# Side-chain swaps in a minibinder against a glycolipid transfer protein domain

The target was a glycolipid transfer protein domain-containing protein from Euteleostomi.

Target sequence: MSLLLDNQFAELPADKSVDTKTFLDNVSTLPPFFDCLGSKVFSIIKSDINGNITKIRAVYDQDPAKYVTLQDIVEAERETHKGQWPKVGATLALMWLKRGLRFIQVLLQSLADGDRDENNPNLIQVNITKAYEHALKKYHGWIVQKVFSAALIAAPYRSNFLKALSKGQEVKDEDCLANVRLFLVNYTPTVDAIYEMYSNLNAELDYTV

Starting minibinder sequence: MNITLRLIFAFYQDNKDPAEAVELIKRSGVSDEEIKEYLKALKKEDEDAYYEFRRLLKDNGFDIDFDD

Computed backbone of the complex, before any changes:
């Protein structure tokens, strides 16, 4: 059994629209991923992701027929909040949520691609740093970056991380990574679609925390 | 709750280095009011963590009116 295989994402339709209910159900299974990373700093990220999912679900639940896709929500909030948009509501929650999803996506893809510290093959600092720099670093002020730098150094051994992804079971590395690749088949296009949506709607902000 | 304070405190809980945590709080520019609001939220969420963070602040010269 695998944390990832038990929680596969749905395939997107040809138009790349992201069904809101399907997305919320899929993404709600991911916060435990951050428990595999060891540091209490990542528990704060887990909590932030859970909070963003809750905010988006609360908006969806108010009118599921209106908010069929994530784009429906973002466009509706643009009309409702006007000058506050996109730094408001579910638009802001999804803006930060997608960055957390990209962090997971880049970390997993890096492992599946075989990125490895040749001198320290049982460390994942190269993989988790790549994910952090790609998905989050731009949006973090220097203090937050310093905190994450320490958390990245304290990341678990690669062997322990892969075992945690397999729910503590002893699984061959190649089998764990095959499960990672299967998970990414639908996960990556979903994250890409959300980023493309934010670009197309001019909804992206780059302020730092 | 202030995300910077949450992250600094989590960093402190991992490392137990009060001098570095205090330096980060001071250099972050968070106000005394922001710290008070964080403490109020923390007390509701996790009372043990509240007393830990409060002690860190008290022992290191923060002049904040604690609700204890």
């Amino acid at each position: 059994m695998s944390l990832l295989l038990d929680n596969q994402f749905a395939e997107l339709p040809a138009d790349k629209s992201v069904d809101t209910k399907t997305f919320l159900d899929n993404v709600s299974t991911l916060p435990p991923f951050f428990d595999c990373l060891g540091s209490k700093v990542f528990s704060i990220i887990k909590s932030d992701i859970n909070g963003n999912i809750t905010k988006i679900r609360a908006v969806y639940d108010q009118d599921p027929a209106k908010y069929v896709t994530l784009q429906d929500i973002v466009e509706a909030e643009r009309e409702t909040h006007k000058g506050q948009w996109p730094k408001v509501g579910a638009t802001l929650a999804l803006m930060w949520l997608k960055r957390g999803l990209r962090f997971i996506q880049v970390l997993l893809q890096s492992l599946a691609d075989g990125d490895r510290d040749e001198n320290n093959p049982n460390l994942i600092q190269v993989n988790i740093t790549k994910a952090y720099e790609h998905a989050l670093k731009k949006y973090h002020g220097w203090i937050v970056q310093k905190v994450f730098s320490a958390a990245l150094i304290a990341a678990p051994y690669r062997s322990n991380f892969l075992k945690a992804l397999s729910k503590g079971q002893e699984v061959k590395d190649e089998d764990c990574l095959a499960n990672v690749r299967l998970f990414l088949v639908n996960y990556t296009p979903t994250v890409d679609a959300i980023y493309e949506m934010y670009s197309n709607l001019n909804a992206e902000l780059d302020y730092t925390v | 709750m202030n995300i910077t304070l949450r992250l600094i405190f989590a960093f402190y809980q991992d490392n137990k280095d009060p001098a570095e945590a205090v330096e980060l709080i001071k250099r972050s520019g968070v106000s005394d009011e922001e710290i008070k609001e964080y403490l109020k939220a923390l007390k509701k969420e996790d009372e043990d963590a509240y007393y830990e963070f409060r002690r860190l602040l008290k022992d290191n010269g923060f002049d904040i009116d604690f609700d204890d």

All structures and binding effects described here came from computational prediction, and none was measured.

1. The first design changed binder leucine 7 to phenylalanine. Leu7, in the first helix, lay against the target's Ile44, Val144 and Phe148. Modelling the swap suggested much better binding, and this design became the current lead. Phe7 kept contact with target Ile44 and Val144, left Phe148 and reached Val41 and Val147. Elsewhere, binder Ile3 met target Val209, binder Phe11 met target Ala151, and binder Arg6 traded a hydrogen bond to target Ser47 for a salt bridge with Asp48. The larger side chain probably filled this hydrophobic patch better and adjusted how the helix sat.

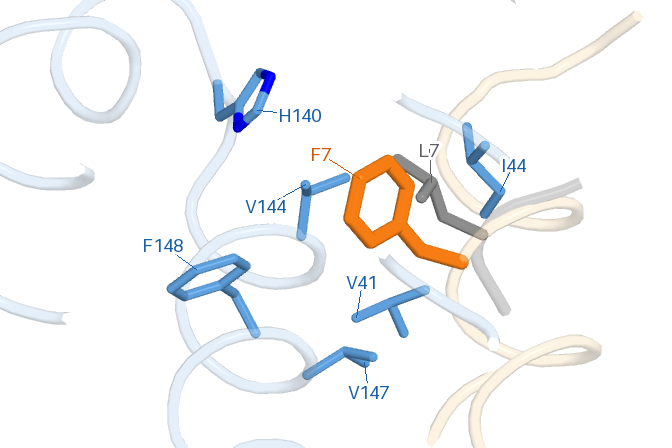
Binder leucine 7 (gray, the old side chain) to phenylalanine (orange, the new one), with target Val41, Ile44, His140, Val144, Val147 and Phe148 in blue. Throughout, dashed lines are the polar contacts of just the one model drawn; some don't hold up in repeat predictions, and the text doesn't count them.

2. The next swap was binder isoleucine 8 to methionine, at a first-helix position resting on target Ile143. The predicted outcome was a large loss of affinity relative to the current lead, so Ile8 stayed. Methionine still touched Ile143, but binder Phe11 lost target Ala151. A flexible, unbranched chain may have supported the helix less well than the compact isoleucine.

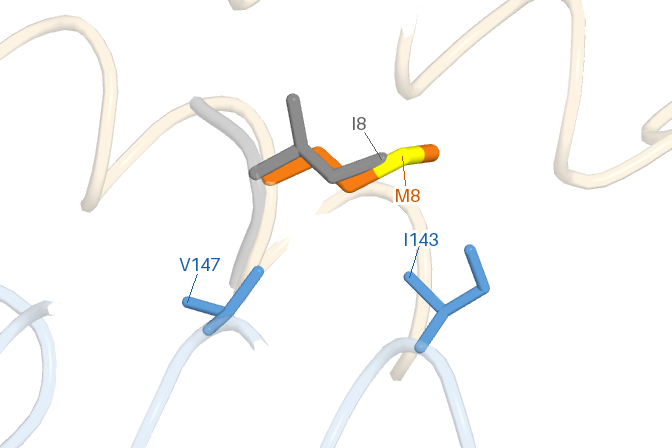
Binder isoleucine 8 to methionine, with target Ile143 and Val147.

3. This design changed binder arginine 6 to phenylalanine. In the current lead, Arg6 extended from the first helix across target Ile44 and paired with target Asp48. After the swap, the complex was predicted to form far less readily, and arginine was retained. The ring preserved the contact with Ile44 but could not form the salt bridge, which suggested that hydrophobic contact alone was not enough here.

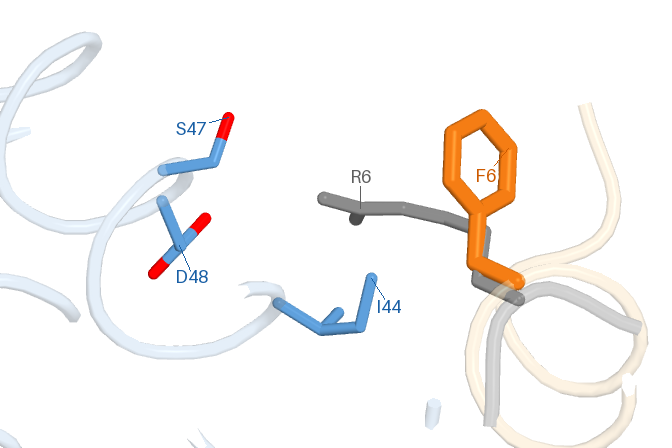
Binder arginine 6 to phenylalanine, with target Ile44, Ser47 and Asp48.

4. Near the start of the first helix, a swap of binder threonine 4 to methionine replaced a residue touching target Ile143. The binder bearing it was expected to hold the target much less well than the current lead, and was set aside. Met4 still met Ile143, and binder Asp14 gained packing against target Lys40. However, binder Arg6 reverted from target Asp48 to Ser47, and binder Phe11 lost target Ala151. The longer side chain may have nudged the helix out of its favored position.

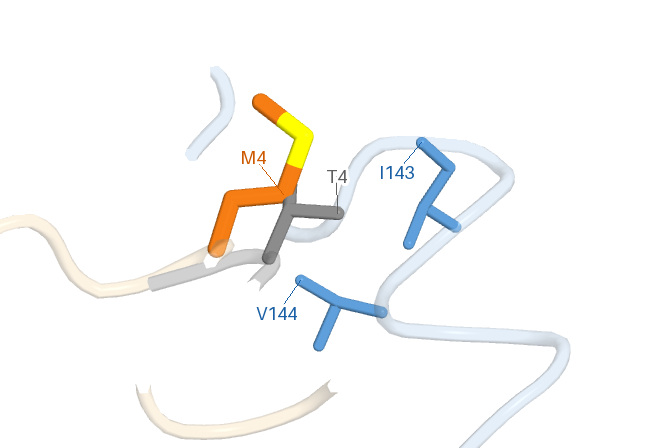
Binder threonine 4 to methionine, with target Ile143 and Val144.

5. Three swaps in the binder's first helix came together: threonine 4 to glutamine, arginine 6 to tryptophan and alanine 10 to valine. On the target, the threonine had touched Ile143, the arginine Ile44 and Asp48, and the alanine Lys40, Val41 and Ile44. Against the current lead, the variant was predicted to bind much more weakly, and it was dropped. Gln4 only grazed Ile143, Trp6 lay on target Ile44 and Ser47 without a salt bridge, and Val10 kept the alanine's partners. Binder Gln13 lost target Lys40, and binder Asp14 lost its hydrogen bond to target Ser39, although the second helix gained contacts. The missing polar interactions plausibly mattered, but no single swap could be blamed.

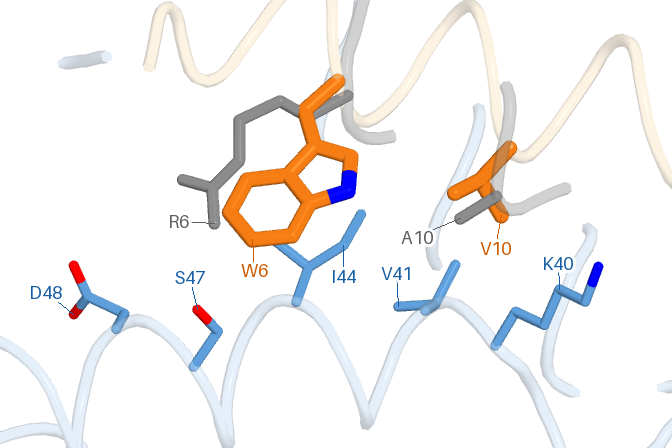
Binder alanine 10 to valine and arginine 6 to tryptophan, with target Lys40, Val41, Ile44, Ser47 and Asp48.

6. In the second helix, binder leucine 24 to alanine shortened a side chain that leaned on target Lys146. Modelling suggested essentially unchanged binding, and the current lead kept its leucine. Ala24 made only a glancing contact with target Ile143, so the leucine's packing on Lys146 apparently contributed little in this design.

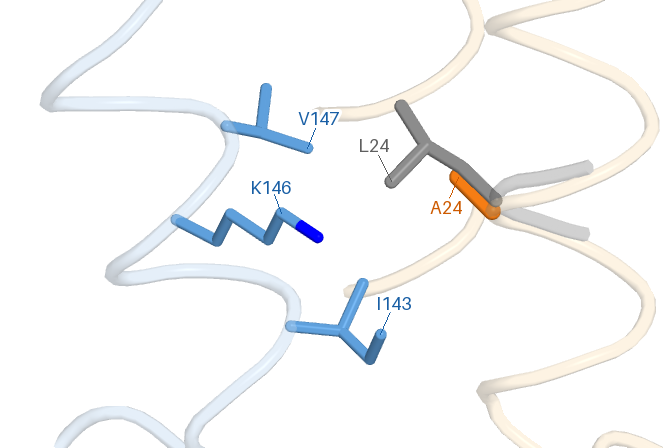
Binder leucine 24 to alanine, with target Ile143, Lys146 and Val147.

7. A swap of binder arginine 27 to glutamate reversed a charge in the second helix. Arg27 had rested on target Trp142, close to target Lys146. With this swap, the complex was predicted to form more readily, and the design became the current lead, carrying Phe7 and Glu27. The glutamate made a salt bridge with Lys146, while binder Leu24 gained contact with target Val147. Replacing repulsion between positive charges with an attraction was the likely benefit.

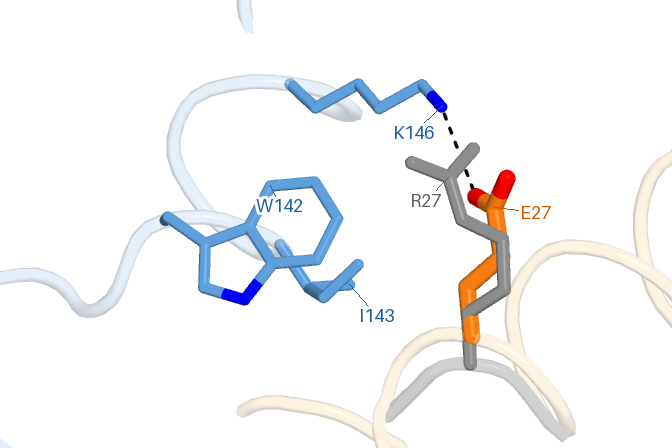
Binder arginine 27 to glutamate, with target Trp142, Ile143 and Lys146.

8. The next design changed binder arginine 6 to glycine, at the position contacting target Ile44 and Asp48. This binder was expected to stick less well than the current lead, so Arg6 remained. Gly6 hardly reached Ile44 and had no salt bridge. Binder Ile3, Thr4 and Phe7 picked up contacts with target Ile44, Val144 and Ile45, respectively, but these apparently did not compensate. As with phenylalanine here, the missing charge pair was a likely cause, and glycine may also have loosened the helix.

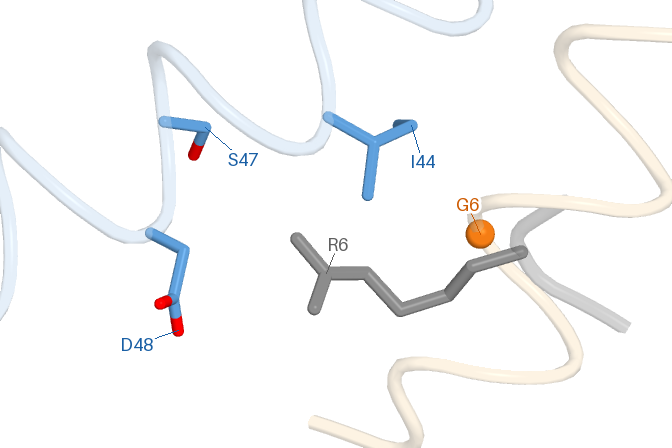
Binder arginine 6 to glycine, with target Ile44, Ser47 and Asp48.

9. This design combined binder threonine 4 to leucine, isoleucine 8 to tyrosine and alanine 10 to methionine. Thr4 and Ile8 had both touched target Ile143, while Ala10 sat against target Lys40, Val41 and Ile44. Compared with the current lead, the variant had far weaker predicted binding and was discarded. It could not be placed reliably on the target, so no contacts were available to explain the result. Enlarging three interface residues at once may have crowded the first helix off its site.

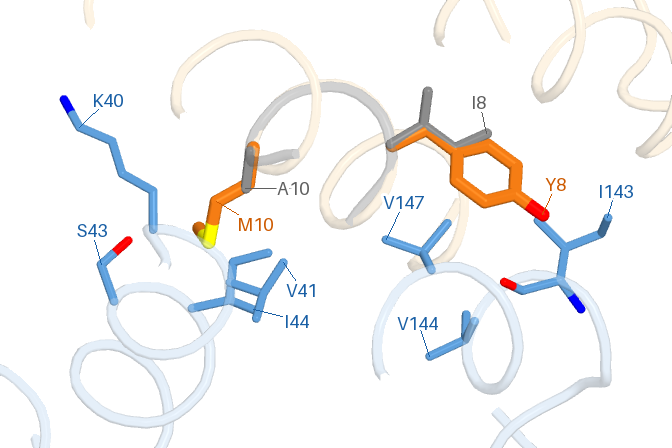
Binder alanine 10 to methionine and isoleucine 8 to tyrosine, overlaid on the earlier design's pose, with target Lys40, Val41, Ser43, Ile44, Ile143, Val144 and Val147.

10. A swap of binder glutamate 20 to tyrosine altered a second-helix residue with no stable target contact in the current lead. Side by side, variant and lead were predicted to bind about equally, and Glu20 stayed. Tyr20 merely brushed target Lys146, and binder Leu24 lost target Val147. The position seemed too peripheral for an aromatic ring to add much.

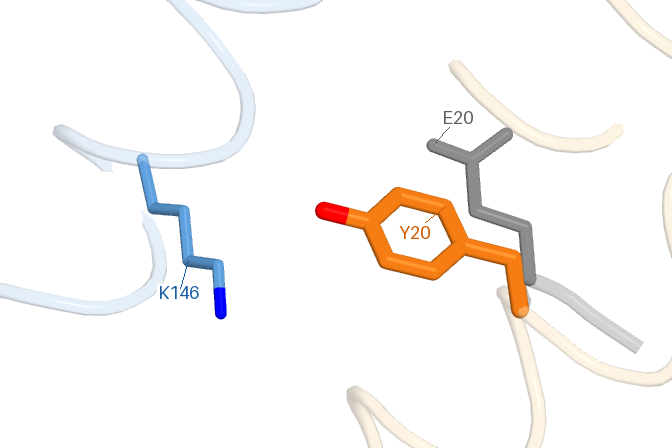
Binder glutamate 20 to tyrosine, with target Lys146.

11. The swap of binder methionine 1 to glutamine lay in the loop at the start of the chain, where Met1 had no lasting contact with the target. The calculation suggested about the same binding, and the current lead stood. Gln1 found no steady partner either, which probably explained why its greater polarity made little difference.

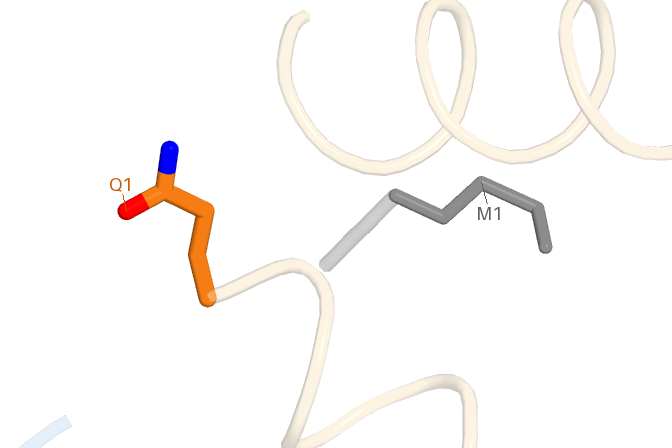
Binder methionine 1 to glutamine, with the old binder overlaid on the new pose and no target residue near enough to be drawn.

12. This design changed binder isoleucine 8 to leucine, moving the branch point of the side chain that touched target Ile143. The predicted outcome was a loss of affinity, and the current lead kept Ile8. Leu8 reached target Val147 as well as Ile143, while binder Leu24 lost its own contact with Val147. Taken with the methionine result, this suggested that the position favored isoleucine's shape, branched close to the backbone, over hydrophobicity alone.

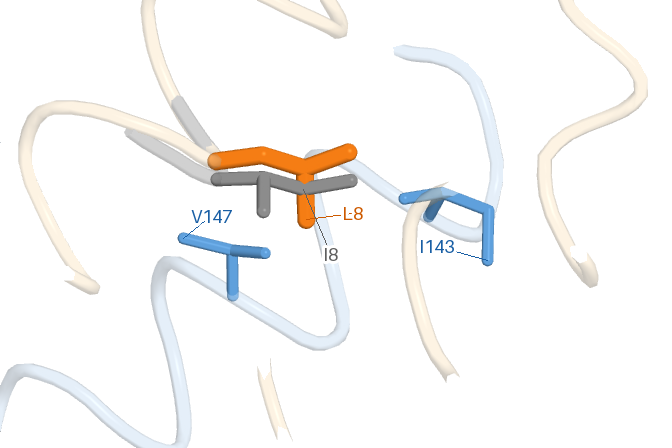
Binder isoleucine 8 to leucine, with target Ile143 and Val147.

13. Three swaps were made in the binder's first helix: isoleucine 3 to tyrosine, threonine 4 to proline and phenylalanine 11 to leucine. On the target, the isoleucine had touched Val209, the threonine Ile143, and the phenylalanine Val147, Ala150 and Ala151. With these swaps, the complex was predicted to form more readily, and all three passed into the current lead. Tyr3 kept Val209, added target Ile44 and Val144, and formed a hydrogen bond to target Asp48. Pro4 lay on Val144, and Leu11 kept the phenylalanine's partners. The tyrosine's wider reach offered one plausible explanation, and proline is often tolerated in a helix's first turn, but the separate contributions were not established.

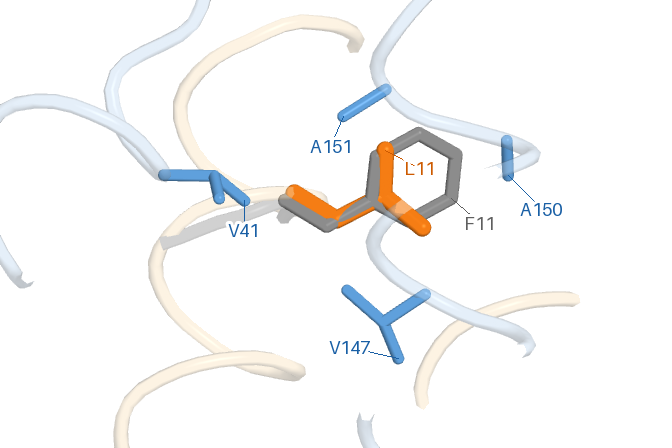
Binder phenylalanine 11 to leucine, with target Val41, Val147, Ala150 and Ala151.

14. The next swap was binder leucine 24 to tyrosine, at a residue now touching target Lys146 and Val147. The binder bearing it was expected to stick about as well as the current lead, which was retained. Tyr24 kept both partners and added target Ile143. Binder Pro4 also gained Ile143 and binder Phe7 gained target Ile45, but binder Ile8 lost Ile143. The ring seemed to redistribute packing without improving it overall.

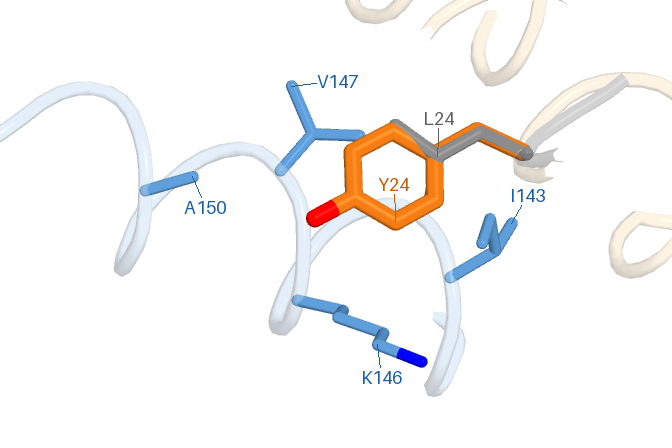
Binder leucine 24 to tyrosine, with target Ile143, Lys146, Val147 and Ala150.

15. Another design changed binder leucine 24 to glutamate, again replacing the side chain against target Lys146 and Val147. Relative to the current lead, the variant was predicted to bind more weakly, and it was not kept. Glu24 formed a salt bridge with Lys146 but lost Val147. Since alanine and tyrosine had been tolerated, charge was a likelier cause than size. A carboxylate is costly to shield from water beside a hydrophobic surface, and binder Glu27 already supplied a partner for that lysine.

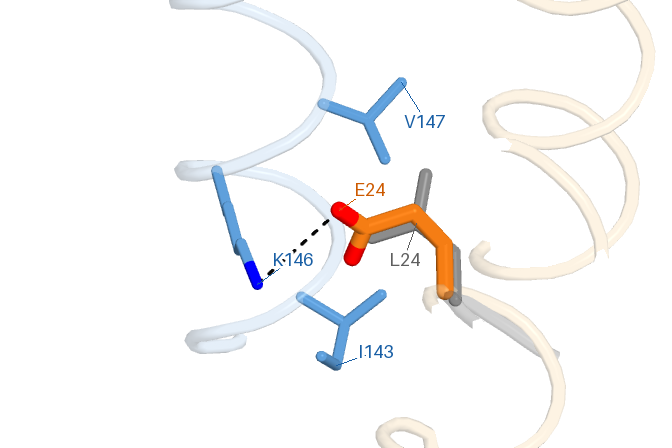
Binder leucine 24 to glutamate, with target Ile143, Lys146 and Val147.

16. This design combined binder tyrosine 3 to aspartate, alanine 10 to lysine and glutamate 27 to glutamine. On the target, the tyrosine had engaged Ile44, Asp48, Val144 and Val209, the alanine Lys40, Val41 and Ile44, and the glutamate Trp142 and Lys146. Modelling suggested much poorer binding, leaving the current lead in place. Asp3 retained only a faint contact with Val209, Lys10 kept the alanine's partners, and Gln27 held Lys146 by a hydrogen bond instead of a salt bridge. Lost packing, the lost charge pair and a new positive charge beside target Lys40 could all have contributed.

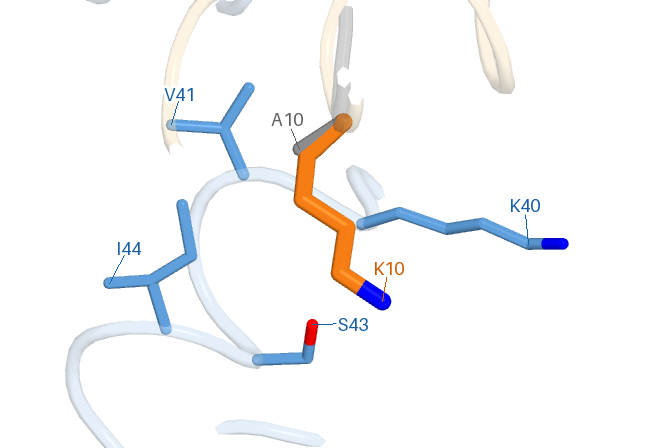
Binder alanine 10 to lysine, with target Lys40, Val41, Ser43 and Ile44.

17. The next swaps were binder leucine 11 to methionine, aspartate 14 to alanine and glutamate 27 to asparagine. Leu11 had covered target Val147, Ala150 and Ala151, and Glu27 had met target Trp142 and Lys146. Asp14, in the first helix, had formed hydrogen bonds to target Ser39 and the backbone of Lys40. The predicted outcome was a large loss of affinity against the current lead, and none was adopted. Met11 kept only Val147, Ala14 had no stable contact, and Asn27 kept Trp142 without the salt bridge. Binder Ala10 also lost target Val41 and Ile44. Together, the swaps probably loosened both helices' hold on the target.

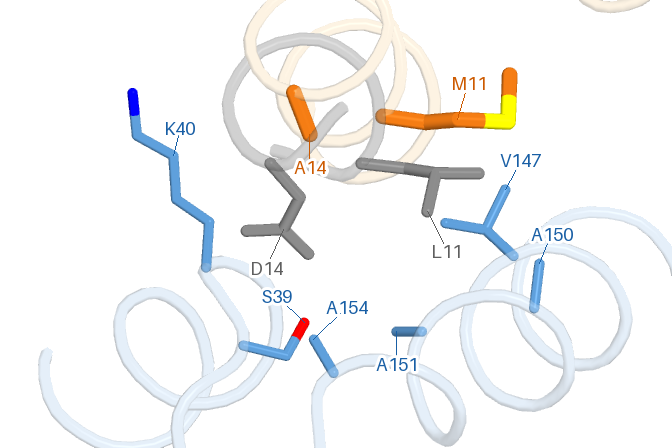
Binder leucine 11 to methionine and aspartate 14 to alanine, with target Ser39, Lys40, Val147, Ala150, Ala151 and Ala154.

18. A swap of binder phenylalanine 7 to tryptophan enlarged the ring lying among target Val41, Ile44, Val144 and Val147. The complex was predicted to form about as readily as with the current lead, so Phe7 stayed. Trp7 kept those partners and added target Ile45, His140 and Phe148, while binder Pro4 lost target Val144. The patch appeared to accept either ring, with the extra contacts bringing no net advantage.

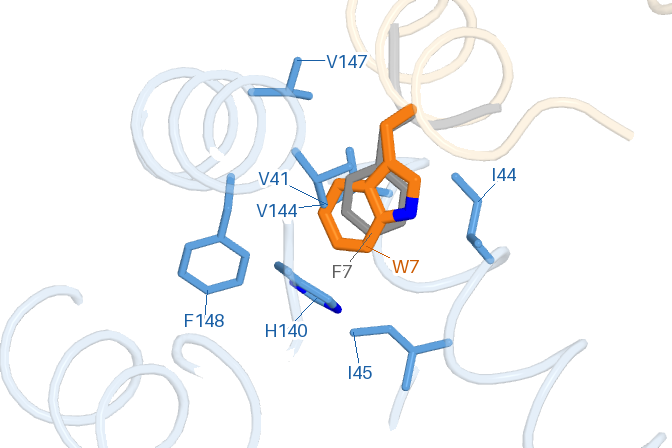
Binder phenylalanine 7 to tryptophan, with target Val41, Ile44, Ile45, His140, Val144, Val147 and Phe148.

The best design overall was design 13, which had a confidently modelled interface and was predicted to bind far better than the starting minibinder. It carried isoleucine 3 to tyrosine, threonine 4 to proline, leucine 7 to phenylalanine, phenylalanine 11 to leucine and arginine 27 to glutamate.

Final sequence: MNYPLRFIFALYQDNKDPAEAVELIKESGVSDEEIKEYLKALKKEDEDAYYEFRRLLKDNGFDIDFDD

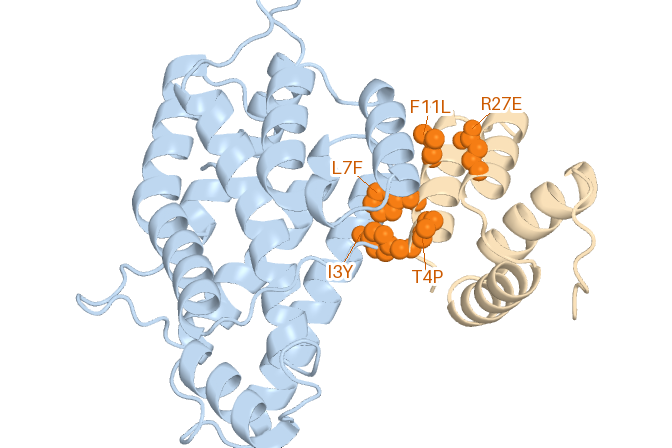
The whole final complex, with the target in pale blue, the binder in pale orange and the side chains that differ from the start as orange spheres.

The predictions favored a binder whose first helix covered the hydrophobic surface around target Val41, Ile44, Val144 and Val147. That meant an aromatic ring at binder position 7 and isoleucine at position 8, against target Ile143. Binder Tyr3, Pro4 and Leu11 were favored as a set. Polar partners bordered this core: binder Arg6 for target Asp48, binder Glu27 for target Lys146, and binder Asp14 for target Ser39 and the Lys40 backbone, although Asp14 was never changed alone.

On the binder, the predictions argued against removing Arg6, or placing methionine at position 4, methionine or leucine at 8, glutamate at 24 or arginine at 27. Alanine remained the safest choice at position 10, where larger residues appeared only in combinations that fared poorly. The swaps at positions 1 and 20, and the uncharged ones at 24, made little difference to predicted binding.